Substitutions in a minibinder against a Burkholderiales Rieske domain-containing protein

Target, a Rieske domain-containing protein from Burkholderiales: MSTVDDSSTWETACPLDAVREGTPRGLKLKGIPVALYKIEGAVYATHDVCTHAYAHLSDGYIEGHTIECPLHGAIYDIRDGKCLAVAASDLKTYPVKIEGDTVSVLLPRAEGGSGG

Starting minibinder, 94 residues: MLERLAETLRELLERKPGVRRYFFEAEYEGRRYVLYIRRRSDGSYFAALVELSDDPPLYRSINLREARSPEGLERRIEELGFSLRFDGVRLLDQ

Here is the predicted structure of the unmutated complex.
Amino acid sequence: MSTVDDSSTWETACPLDAVREGTPRGLKLKGIPVALYKIEGAVYATHDVCTHAYAHLSDGYIEGHTIECPLHGAIYDIRDGKCLAVAASDLKTYPVKIEGDTVSVLLPRAEGGSGG
Amino acid sequence: MLERLAETLRELLERKPGVRRYFFEAEYEGRRYVLYIRRRSDGSYFAALVELSDDPPLYRSINLREARSPEGLERRIEELGFSLRFDGVRLLDQ
């Protein structure tokens, strides 16, 4: 196995059909709030908390590949997390994989390692 | 009760027909909310009701895609059990 400490693990999120086209889905994975988005059949993942103020992006509005926070109108590109309006900080994104009908997200490990 | 959401939205549509994003500041039973409304290009409305607090919001988004009018949107909010009192609105051009 790798000699570098890799603190990220793939976490099972939900069935693929639980993420509907154009509607964000919020969930908590290993204590991390995550938003999932299905856009043109592709699934993306970001942190679910707006970087401007406490609000969930999964309660917001998708237009194209952007998500708008419903509290103050911060806008982010879902694909890379780039802040496009209002907030001062970019949104964290996570890699997604789909295996069969299952969506998984690559997240940092909450405890740092299984031996610990 | 003096100002209704549907009446306010219709007035704003007349005065500022290009605005598609509305952030209403509201109150219900001593709690503060933002009612976010996005007017879609097909004339329908998306809305989300977000409780303002240091704690997590009590409600998540309300999808009102099938609200075709300001009155329809108002009725949907009332069906969810809210009688919001509005004390401000912030508008963003598209």

The site comprised target residues Y54 to H56, D59 to Y61, E63 and the stretch from E68 to G73, with I75 and V86 nearby. The binder met it mainly with a β-sheet, setting hydrophobic side chains against target Y61, P70 and L71 and arginines against target E63 and E68. All structures and substitution effects came from computational prediction, and none was measured. Each mutant was compared with the parent sequence, meaning the best design up to that point.

1. Substituting R to E at position 21 and L to F at position 52 was predicted to diminish binding sharply. Binder R21, on strand 1, had formed a salt bridge with target E68, and L52, on strand 3, had rested against target L71. The mutant could not be placed reliably. Repulsion between the two glutamates was a plausible cause, although the larger phenylalanine may have contributed. The parent was retained.

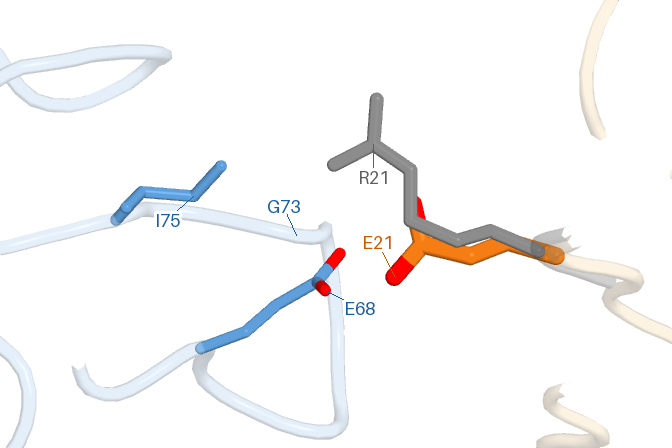
R to E at position 21, overlaid on the parent pose near target E68, G73 and I75, with the old side chain gray, the new one orange and target residues blue. These views use one predicted model apiece and draw its polar contacts as dashes; the text follows the consensus of the predictions, so the two can differ.

2. The calculation strongly disfavored R to H at position 40 with F to W at position 46. Binder R40 (strand 2) had lain against target Y61, and F46 (strand 3) against target G60 and Y61. The new residues kept these contacts, while H40 added a hydrogen bond to target Y61 and W46 reached target D59. The added contacts did not explain the result, and the pair was discarded.

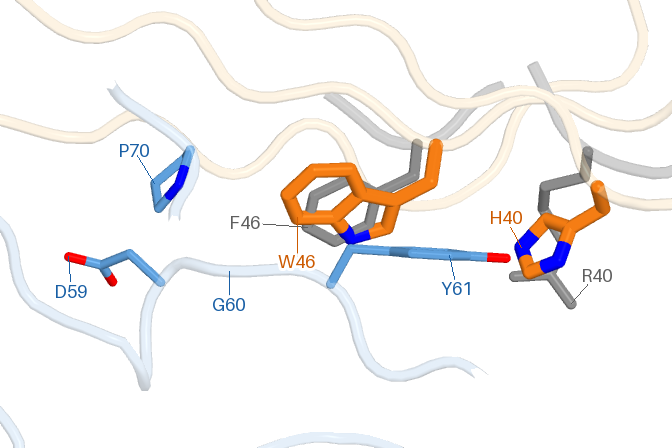
F to W at position 46 and R to H at position 40, with target D59, G60, Y61 and P70.

3. With F to Y at position 23 and P to V at position 56, affinity was expected to fall steeply. Binder F23, on strand 1, had covered the target loop from P70 to G73, and loop residue P56 had touched target Y54. No dependable pose emerged. A buried hydroxyl without a partner, or a loop loosened by losing proline, could have been responsible. The parent stood.

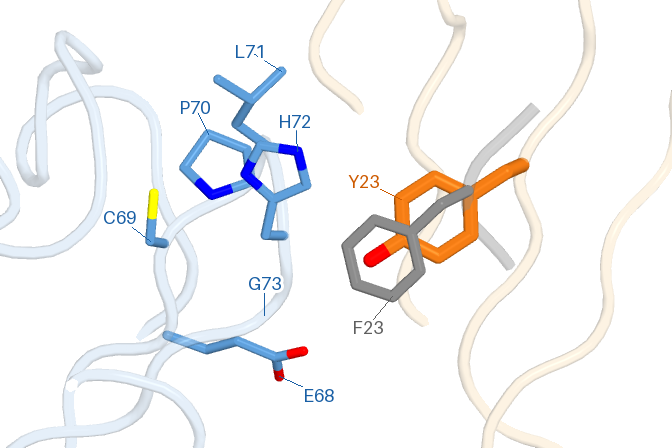
F to Y at position 23, beside target E68 and the loop from P70 to G73.

4. Changing R to K at position 21 and R to Q at position 38 was predicted to diminish binding greatly. Binder R21 had paired with target E68, while R38, on strand 2, had bridged target E63 and E68 and lain against Y61. The mutant's placement was uncertain. Lysine keeps the charge but glutamine does not, so weaker pairing with this acidic patch was a likely explanation. Neither substitution was kept.

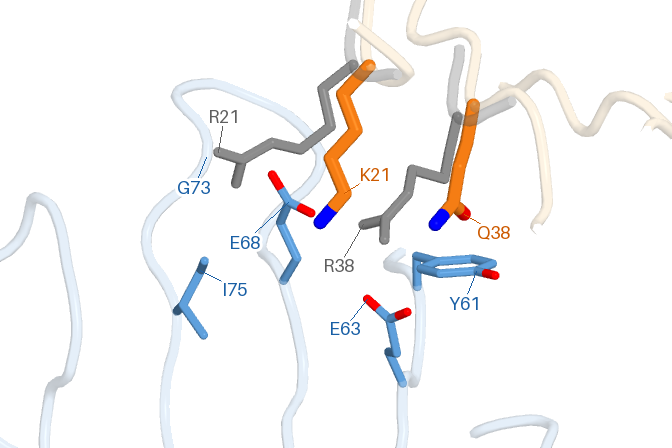
R to Q at position 38 and R to K at position 21, overlaid on the parent pose near target Y61, E63 and E68.

5. The combination of Y to F at position 36 and A to G at position 48 was heavily disfavored by the calculation. Binder Y36, on strand 2, had contacted target Y61 and P70 and hydrogen-bonded to E68. Binder A48, on strand 3, had only grazed target D59 and P70. Without a reliable pose, loss of the hydroxyl could not be separated from the tendency of glycine to destabilize a strand. The parent was unchanged.

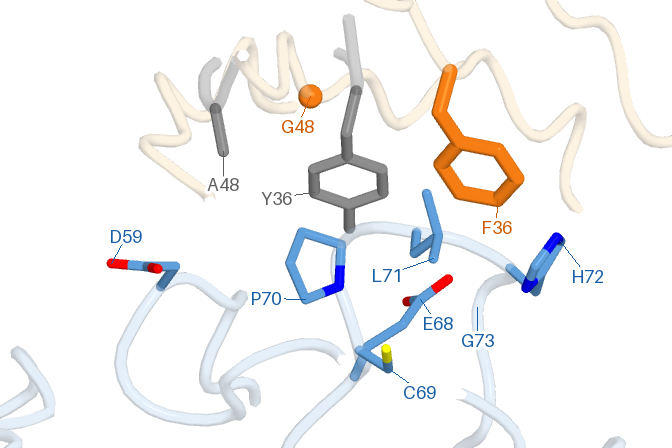
Y to F at position 36 and A to G at position 48, with target D59, E68 and P70.

6. Substituting A to R at position 48 and D to E at position 54 was expected to enhance affinity. Where alanine had hardly reached target D59, binder R48 formed a salt bridge with it and a hydrogen bond to its backbone. Binder Y59 also gained hydrogen bonds to target D59 and the backbone of target H56. Binder position 54, in a loop, made no lasting contact before or after. The new charge pair was the likelier source of the gain, though it was not tested alone. This mutant became the parent.

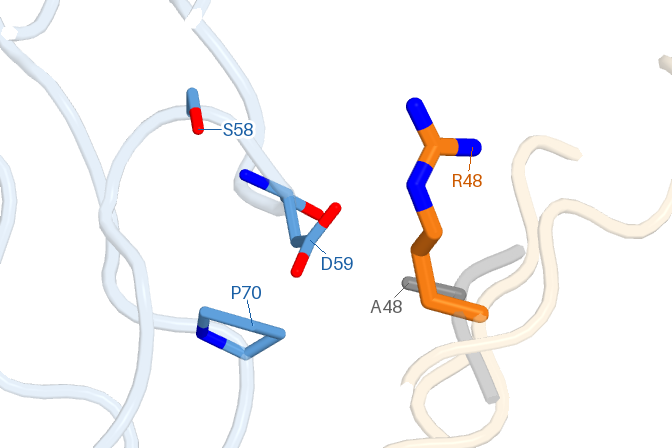
A to R at position 48, with target S58, D59 and P70.

7. The calculation favored S to E at position 41 together with E to G at position 51. Binder position 41, in a loop, had no persistent contact in either form, and the change on strand 3 removed only a slight brush between E51 and target L71. Nearby, binder L52 shifted from target L71 to Y54, which binder P56 left, and binder R90 settled against target H72. Any benefit was probably indirect, perhaps through an adjustment of strand 3. Both substitutions were carried forward.

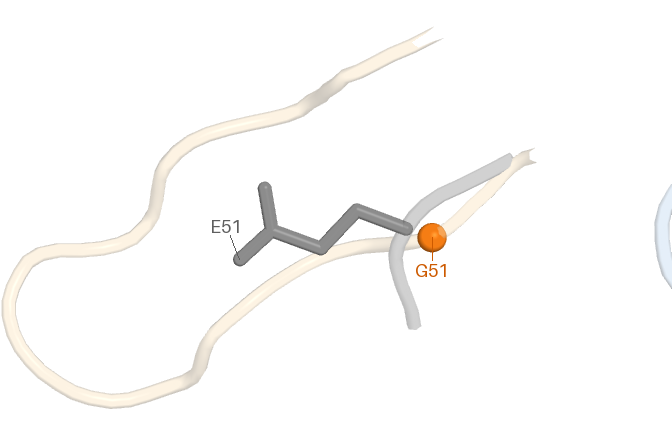
E to G at position 51, with no target residue close enough to be drawn.

8. Changing Y to F at position 36 and I to V at position 77 was predicted to boost binding. Binder F36 stayed against target Y61 and P70 but gave up the contact with E68, including the hydrogen bond. Position 77, on binder helix 2, remained outside the interface. Binder R48 lost its bond to the target D59 backbone, and R90 no longer packed against target H72. These losses did not explain the gain, but the hydroxyl was evidently dispensable here. That suggested mutant 5 had suffered from its glycine or its different background. This mutant became the parent.

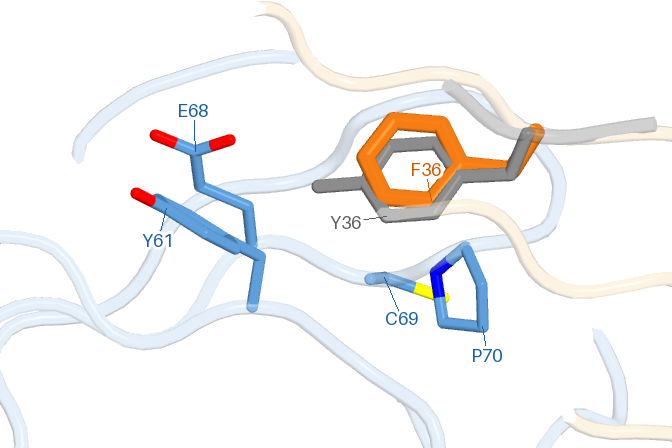
Y to F at position 36, with target Y61, E68, C69 and P70.

9. A large reduction in affinity was expected from I to V at position 37 with E to R at position 74. Neither binder position, on strand 2 and helix 2 respectively, contacted the target consistently before or after. The contacts offered no explanation, although an effect on the binder's own fold was conceivable. The parent was kept.

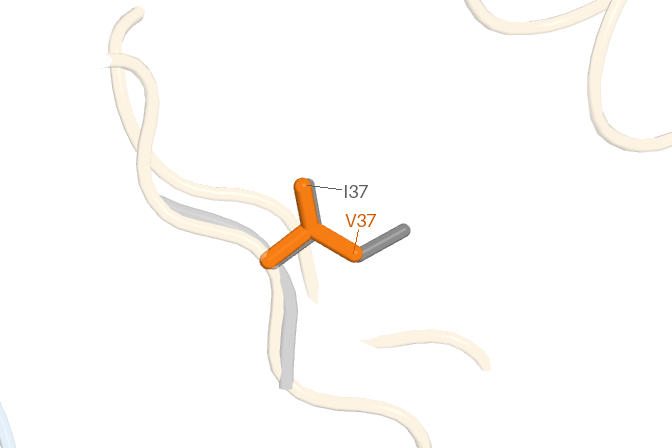
I to V at position 37, with no target residue near enough to appear.

10. Substituting E to R at position 14 and G to S at position 51 was strongly disfavored by the calculation. Position 14, on binder helix 1, stayed out of contact. Unlike glycine, binder S51 brushed target L71, and L52 lost its contact with target Y54. This reversed part of the rearrangement in mutant 7, suggesting that glycine helped position L52, though the charge reversal could also have mattered. The pair was dropped.

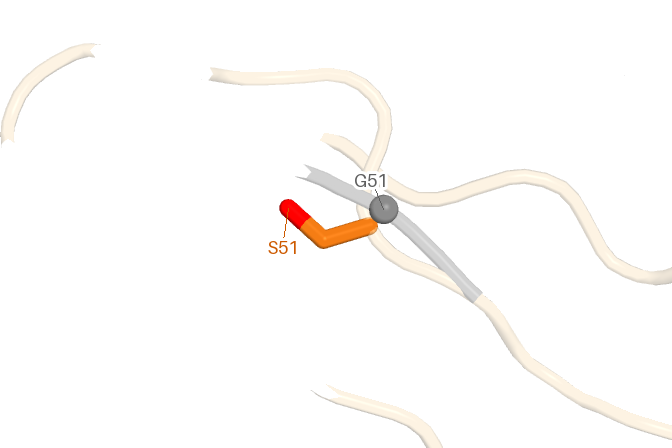
G to S at position 51, with no target residue within drawing range.

11. Predicted binding was essentially unchanged by R to S at position 21 with N to H at position 63. In the current parent, binder R21 hydrogen-bonded to the backbone of target G73 and lay against I75, whereas S21 bonded to target E68. On strand 4, binder H63 bonded to target D59, which the asparagine had not steadily contacted. Binder L92 reached target G73 and Q94 bonded to target E68, but R48 lost its salt bridge to target D59. Gains and losses appeared to cancel, and the parent was retained.

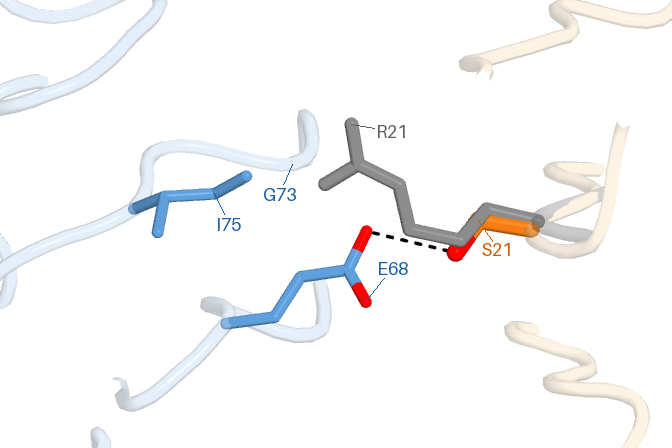
R to S at position 21, with target E68, G73 and I75.

12. Changing S to R at position 61 and R to Y at position 90 was expected to reduce affinity substantially. On strand 4, binder R61 replaced the serine's hydrogen bond to target D59 with a salt bridge. On strand 6, binder Y90 lay against target H72 and bonded to the backbone of L71, whereas R90 had bonded to that of H72. Binder R48 regained its bond to the target D59 backbone, and F46 lost contact with target G60. A second arginine may have crowded target D59, but the contacts did not settle the cause. Neither change was adopted.

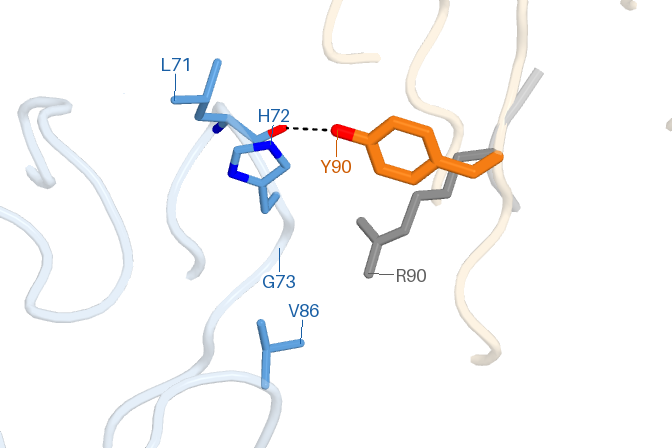
R to Y at position 90, with target L71, H72, G73 and V86.

13. The calculation strongly disfavored R to W at position 48 with V to A at position 50. Binder R48 had paired with target D59, and V50, also on strand 3, had sat against target P70 and L71. No trustworthy pose was obtained. Tryptophan cannot form the salt bridge and alanine fills less space, so either could have weakened the interface. The parent stood.

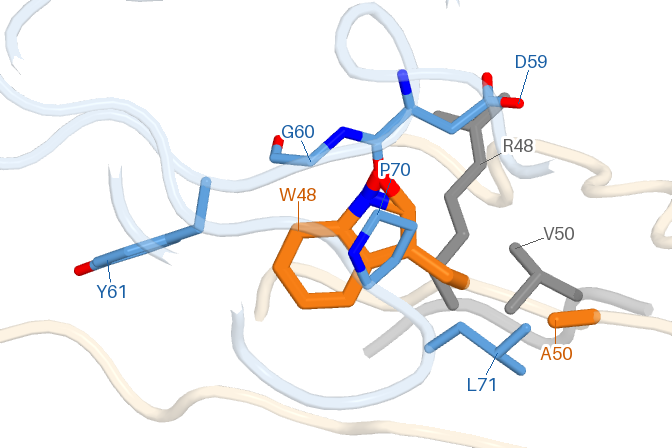
R to W at position 48 and V to A at position 50, with target D59, P70 and L71.

14. With R to M at position 21 and R to Q at position 38, binding was predicted to diminish severely. Binder R21 had contacted target G73 and I75, and R38 had engaged target Y61, E63 and E68. The pose was unreliable. Mutant 4 shared Q38, and mutant 11 had tolerated the loss of R21, which pointed to the salt bridges of R38 without isolating them. The pair was rejected.

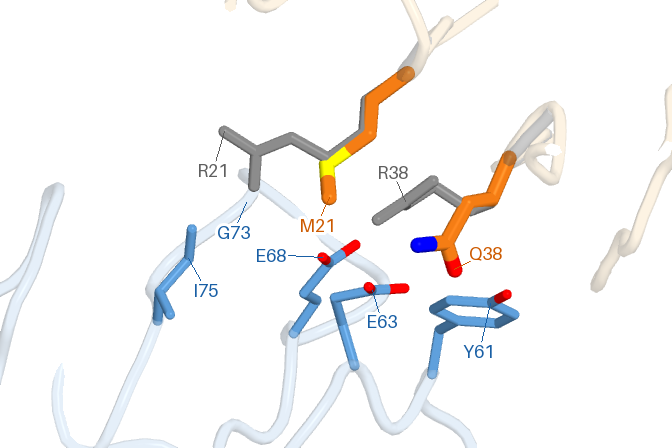
R to Q at position 38 and R to M at position 21, overlaid on the parent pose near target E63, E68, G73 and I75.

15. Substituting F to I at position 23 and R to M at position 40 was expected to reduce affinity greatly. Binder F23 had spanned target P70 to G73, and R40 had rested on target Y61. The mutant could not be positioned with confidence. Branched isoleucine may have covered the loop less well than a flat ring, and methionine lacks the charged group that can interact with an aromatic face. The parent was kept.

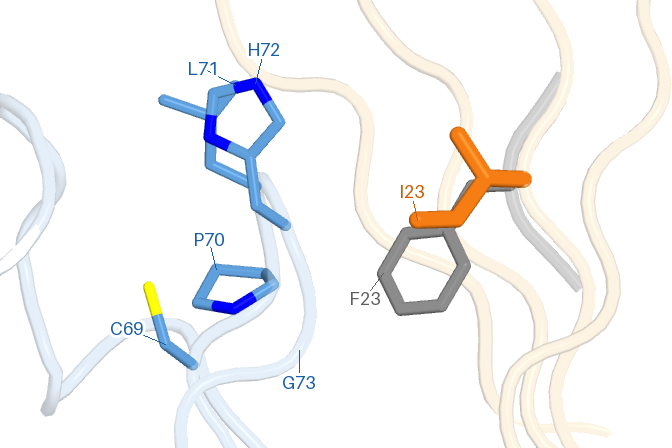
F to I at position 23, overlaid on the parent pose beside target P70 to G73.

16. The pairing of R to M at position 40 with V to I at position 50 was heavily disfavored by the calculation. Binder R40 had contacted target Y61, and V50 target P70 and L71, but the mutant yielded no reliable pose. Isoleucine may have overfilled a snug space. Every mutant lacking R40 had also fared poorly, though always with a second substitution. The parent remained.

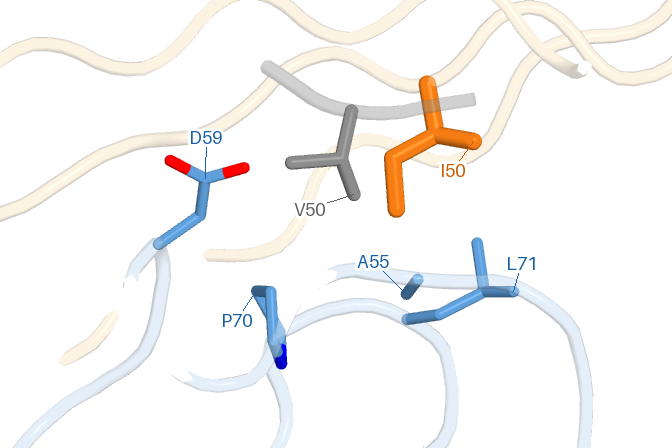
V to I at position 50, overlaid on the parent pose near target A55, D59, P70 and L71.

Mutant 8 was the best design overall, with a confidently modelled interface and far stronger predicted binding than the starting sequence. It carried F36, E41, R48, G51, E54 and V77.

Final sequence: MLERLAETLRELLERKPGVRRYFFEAEYEGRRYVLFIRRREDGSYFARLVGLSEDPPLYRSINLREARSPEGLERRVEELGFSLRFDGVRLLDQ

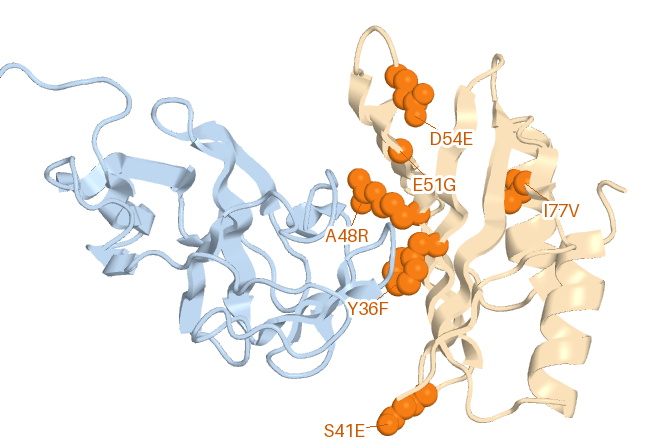
The final complex, with the target pale blue, the binder pale orange and side chains that differ from the start as orange spheres.

The predictions favored a hydrophobic center on the binder: phenylalanine at 23 over the target loop from P70 to G73, valines at 34 and 50 against target L71, and phenylalanines at 36 and 46 against target Y61. Around it they favored arginines at 38 for target E63 and E68, at 48 for target D59, at 40 for target Y61 and at 90 for the target H72 backbone. Binder Y59 and S61 supplied further hydrogen bonds to target D59, and glycine at 51 accompanied the packing of L52 on target Y54. Position 21 accepted serine in one setting.

Because substitutions came in pairs, individual preferences remained inferences. The predictions argued against replacing binder R38 or R40, placing an acid opposite target E68, or resizing the side chains at binder positions 23, 46 and 50. They also showed that extra contacts did not guarantee a gain, and that changes away from the interface could be costly.